Client: The target is a PKD domain-containing protein from Bacteroidetes bacterium GWA2_32_17, possibly just one domain: MKIRKAILLIIFVQCVLSCNRPNPTACFTVNKSTVNVGDTIIFTNCSEYDGGSTYTIWQLGDTQIVNNGENVQRVYNISKQYIITISIGGRSDGDSQSKKIIIQ

The starting nanobody is: QVQLQESGGGLVQSGGSLRLSCAASRNNVNFFWMGWYRQAPGNQRELVASILVVVYTYYVDSVKGRFTISRDIAENTVYLQMNSLNPEDTAVYYCKGKAPIDGTKLEYWGKGTQVTVSS

Where do they meet?

Consultant: On several target strands and neighboring loops. Numbering runs sequentially along each chain, not by an antibody scheme. In the nanobody's CDR2, L52 lies against target Y55, I57 and S87 through G89, while CDR1's F32 covers target G94 through S96. CDR3's K98 forms a salt bridge with target D93. All structures and binding outcomes here are model predictions, not measurements.

Client: What does N30D+D102G do?

Consultant: It scores below the starting design. Binder position 30, in CDR1, has no lasting contact either way, and G102 in CDR3 only grazes target S98. Binder L52 loses touch with target Y55, but neither mutation is clearly responsible.

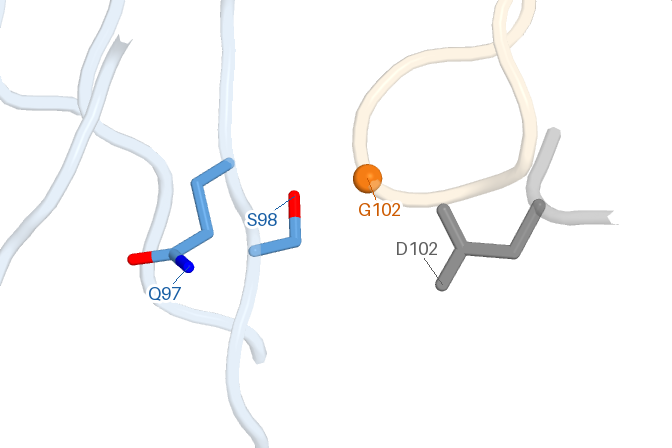
D102G beside target Q97 and S98, with the old binder overlaid on the new pose; old side chains are gray, new ones orange and target residues blue. Only one of the repeated predictions is pictured each time, with dashes for its possible hydrogen bonds; the text counts only contacts that most of the models share.

Client: And Y56F+K98Y?

Consultant: The calculation disfavors it. Binder Y56 rests against target Y55 and I57, whereas F56 merely brushes Y55. Tyrosine at 98 gives up the salt bridge to target D93, and the pose shifts. New hydrogen bonds from binder N30 apparently don't compensate.

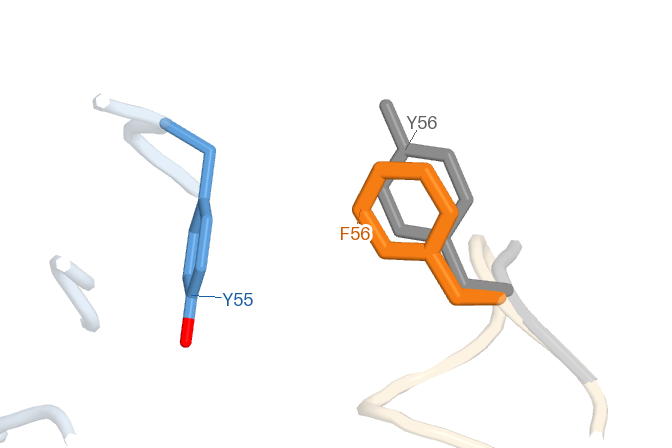
Y56F near target Y55, with the old binder overlaid on the new pose.

Client: What about S50L+V55P, in CDR2?

Consultant: That is a far poorer predicted binder, with no reliable placement. Leucine cannot make serine's side-chain hydrogen bond to the backbone of target R91. Proline, replacing a valine that touches target I57 and N67, may distort the loop.

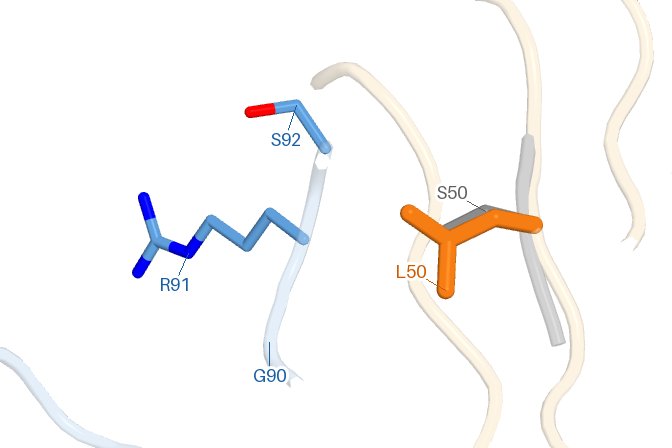
S50L near target G90, R91 and S92, with the variant overlaid on the earlier pose.

Client: How does Y56W+Y58F fare?

Consultant: It is less likely to bind, by the model. The larger ring at binder 56 trades target I57 for S53 while keeping Y55. F58, also in CDR2, meets target R91 as tyrosine does. Binder S50 loses its hydrogen bond and V55 leaves target I57, so tryptophan may unsettle the loop.

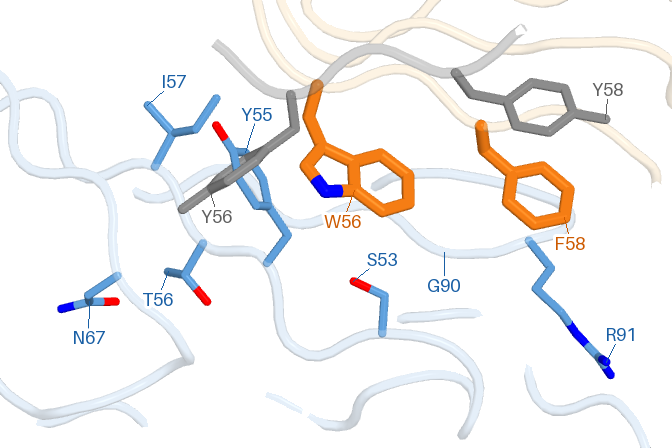
Y56W+Y58F among target residues including S53, Y55, I57 and R91.

Client: And Y58F+P100L?

Consultant: This variant scores above the start and becomes the current lead. In CDR3, proline only skims target S96, but leucine lies along S96, Q97 and S98. Binder F58 stays against target R91. The wider coverage of the strand plausibly explains the gain, although S50's hydrogen bond is lost.

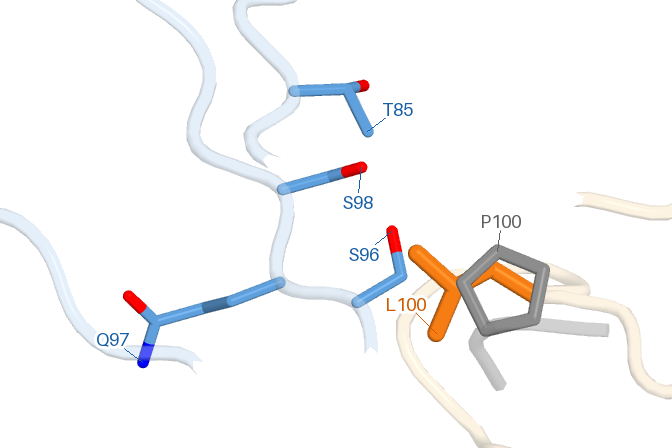
P100L with target T85, S96, Q97 and S98.

Client: From there, what about L52F+F58L?

Consultant: It is predicted to be very harmful, and the model cannot dock it convincingly. Binder L52 nestles against target Y55, I57 and S87 through G89, where a rigid ring may not fit. Position 58 also loses its aromatic face against target R91, so the cause is uncertain.

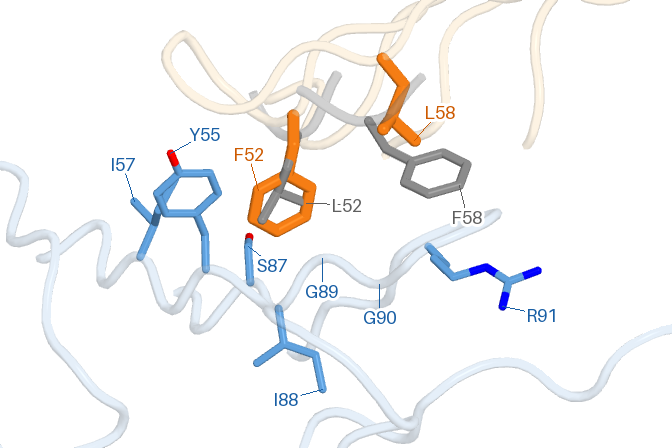
L52F+F58L with target Y55, I57 and S87 through R91.

Client: And F58D+K98N?

Consultant: It scores level with the current lead, which stays. Binder D58 lets go of target R91, and N98 hydrogen-bonds to target D93 in place of the salt bridge. Binder K96 and K105 now pair with D93, the latter leaving target D95. These neighboring lysines may cover for the missing charge.

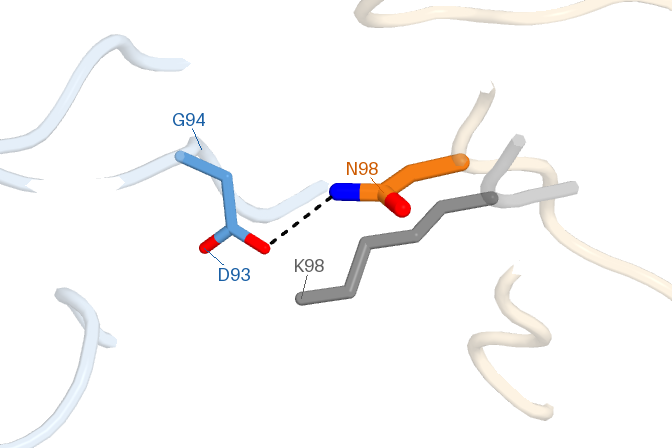
K98N beside target D93 and G94.

Client: What happens with F58Y+D102G?

Consultant: The pair is predicted to be harmless but no help, so it isn't kept. Binder Y58 touches target S92 as well as R91, and position 102 stays clear of the target. Since restoring tyrosine appears to cost nothing, P100L probably supplies the earlier gain.

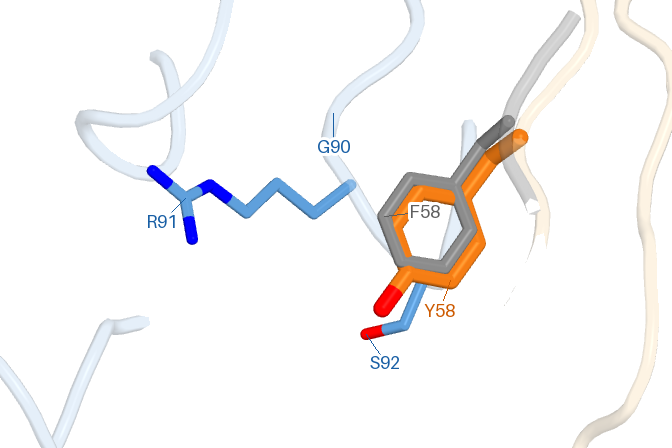
F58Y beside target G90, R91 and S92.

Client: How about L52Y+Y56L?

Consultant: The calculation strongly disfavors it and finds no dependable pose. Another ring replaces the leucine at binder 52, while 56 loses the ring that meets target Y55. Crowding at 52 is plausible, but either mutation could be responsible.

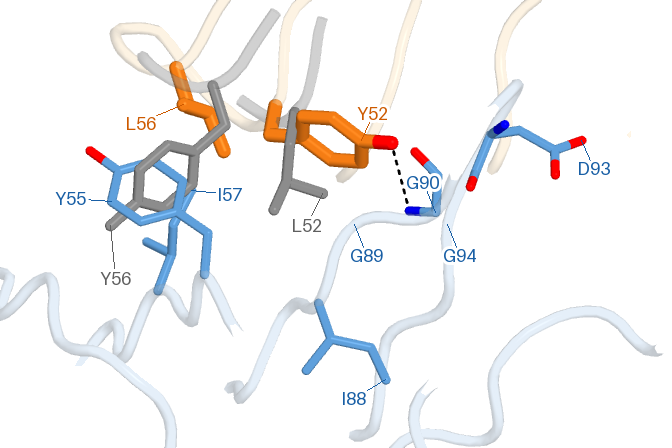
L52Y+Y56L among target residues including Y55, I57, I88 and G89.

Client: And F32L+V54G?

Consultant: It is a much better predicted binder and becomes the current lead. Binder L32 keeps target S96 but releases D95, and CDR2 position 54 has no stable contact before or after. Elsewhere, framework Y37 gains a hydrogen bond to the backbone of target S92, and binder K96 a salt bridge to target D93, though binder E107 also nears that acid. Binder L52 leaves target Y55 and G89. Smaller side chains may let the nanobody settle differently, but neither mutation can be credited alone.

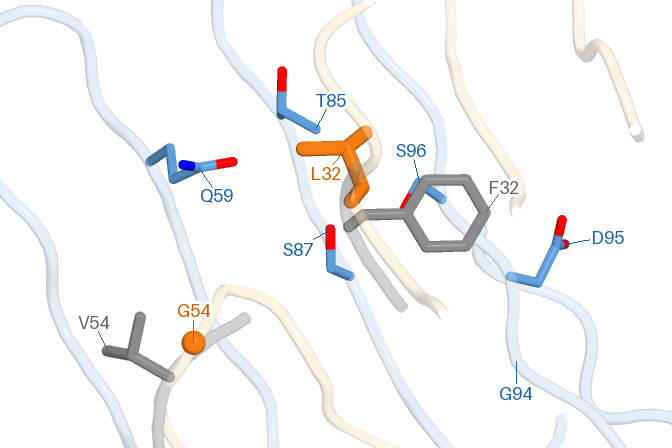
F32L+V54G with target Q59, T85, S87 and G94 through S96.

Client: What does K98N+L100Q do to that design?

Consultant: It scores below the current lead. Binder N98 keeps the hydrogen bond to target G94's backbone, but its salt bridge to D93 becomes a hydrogen bond. Binder Q100 still spans target S96 through S98. K98N is tolerated in an earlier variant, so losing leucine's nonpolar surface may matter more, although the surroundings have changed.

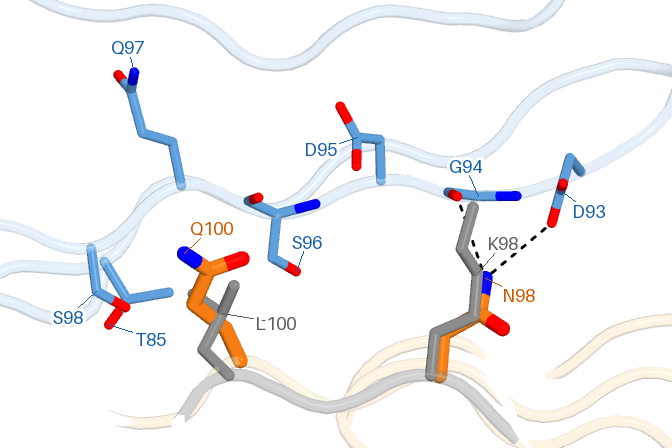
K98N+L100Q with target T85 and D93 through S98.

Client: And L52K+Y56I?

Consultant: By the model, it is far less likely to bind, and its position is unresolved. Lysine brings a charge to where leucine meets target I57, S87 and I88, a patch where burying one is probably costly. Isoleucine also removes the ring that now spans target Y55, I57 and V66.

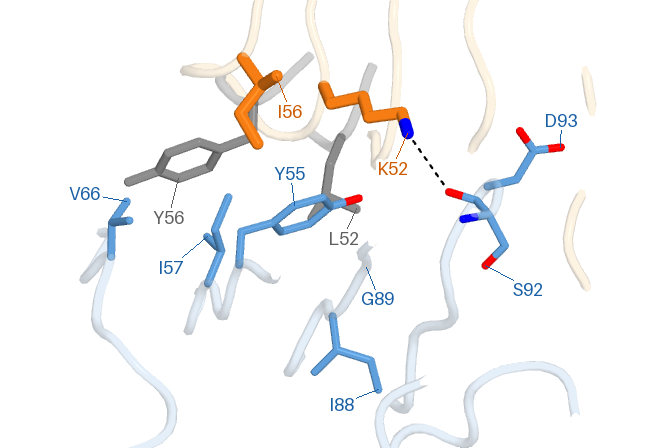
L52K+Y56I among target residues including Y55, I57, V66 and I88.

Client: What about K98R+L100D?

Consultant: That scores far below the current lead. Binder R98 forms salt bridges with both target D93 and D95, but D100 loses target S98, and Y37's hydrogen bond disappears. Like the glutamine result, this suggests position 100 prefers a nonpolar side chain, and aspartate may also be repelled by the target's nearby acids. Arginine's own effect can't be separated.

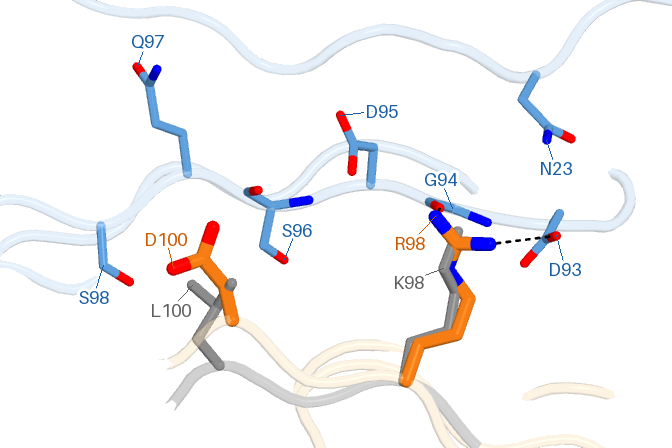
K98R+L100D with target N23 and D93 through S98.

Client: And N28D+V55D?

Consultant: The calculation favors it, making it the current lead. Neither binder 28, in CDR1, nor 55, in CDR2, holds a persistent contact in this variant or its parent. The contacts don't explain the improvement.

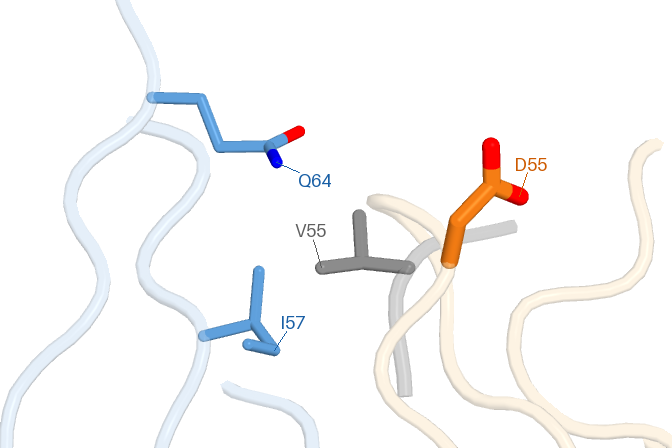
V55D near target I57 and Q64.

Client: How does L52R+G54R do?

Consultant: It is predicted to be severely harmful, leaving no trustworthy complex. Binder 52 again takes a long, charged side chain at the patch around target I57 and I88. Another arginine replaces a glycine that just grazes target Q64, possibly crowding CDR2.

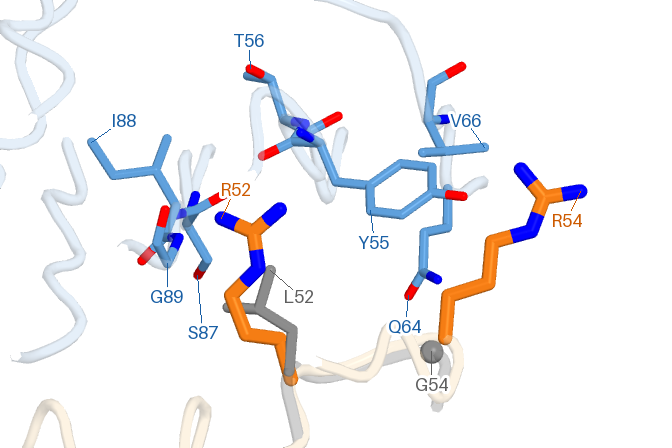
L52R+G54R near target Y55, Q64, V66 and S87 through G89, with the variant overlaid on the earlier pose.

Client: And L32M+K96Q?

Consultant: It is a much poorer predicted binder, without a credible pose. Methionine replaces the leucine against target S96, and glutamine removes binder K96's salt bridge to target D93. The lost charge pair may matter, but the two effects are entangled.

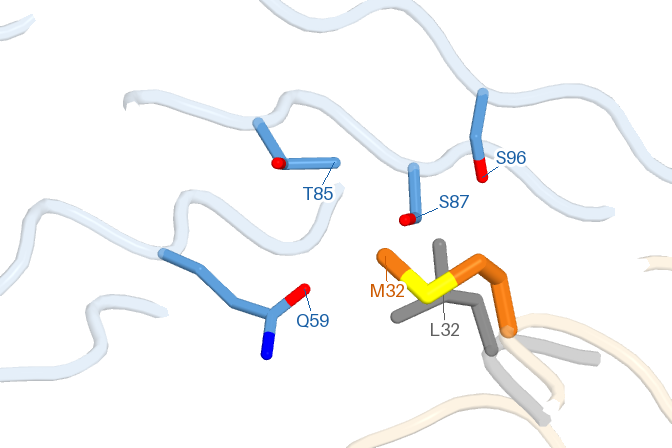
L32M with target Q59, T85, S87 and S96.

Client: Which design comes out best overall?

Consultant: The one carrying Y58F+P100L, F32L+V54G and N28D+V55D. It scores far above the start, with a confidently predicted interface.

Its sequence is: QVQLQESGGGLVQSGGSLRLSCAASRNDVNFLWMGWYRQAPGNQRELVASILVGDYTFYVDSVKGRFTISRDIAENTVYLQMNSLNPEDTAVYYCKGKALIDGTKLEYWGKGTQVTVSS

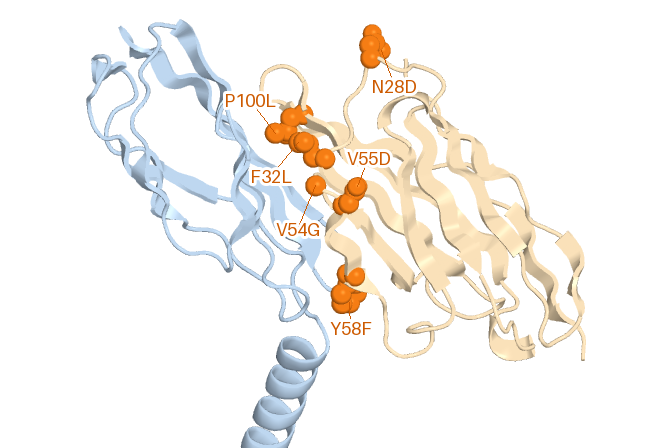
The final complex, with the target pale blue, the binder pale orange and side chains that differ from the start as orange spheres.

Client: So what does this target want from a binder?

Consultant: The predictions favor nonpolar cover on its strands and positive charge beside its acids. Binder L52 fits against target I57, S87 and I88, flanked by V53 on I57 and Q59 and by Y56 on Y55, I57 and V66. Binder L100 covers target S96 through S98, and L32 also meets S96. Binder K96 and K98 pair with target D93, and K105 with D95, while W33, Y37 and L47 hold the target stretch from R91 to G94. Binder 58 is more forgiving, and the favored design has glycine at 54 and aspartates at 28 and 55.

The calculations argue against rings or positive charges at binder 52, replacing Y56, polar side chains at 100, and the pairs S50L+V55P and L32M+K96Q. Because every variant changes two residues, each single-position preference remains an inference.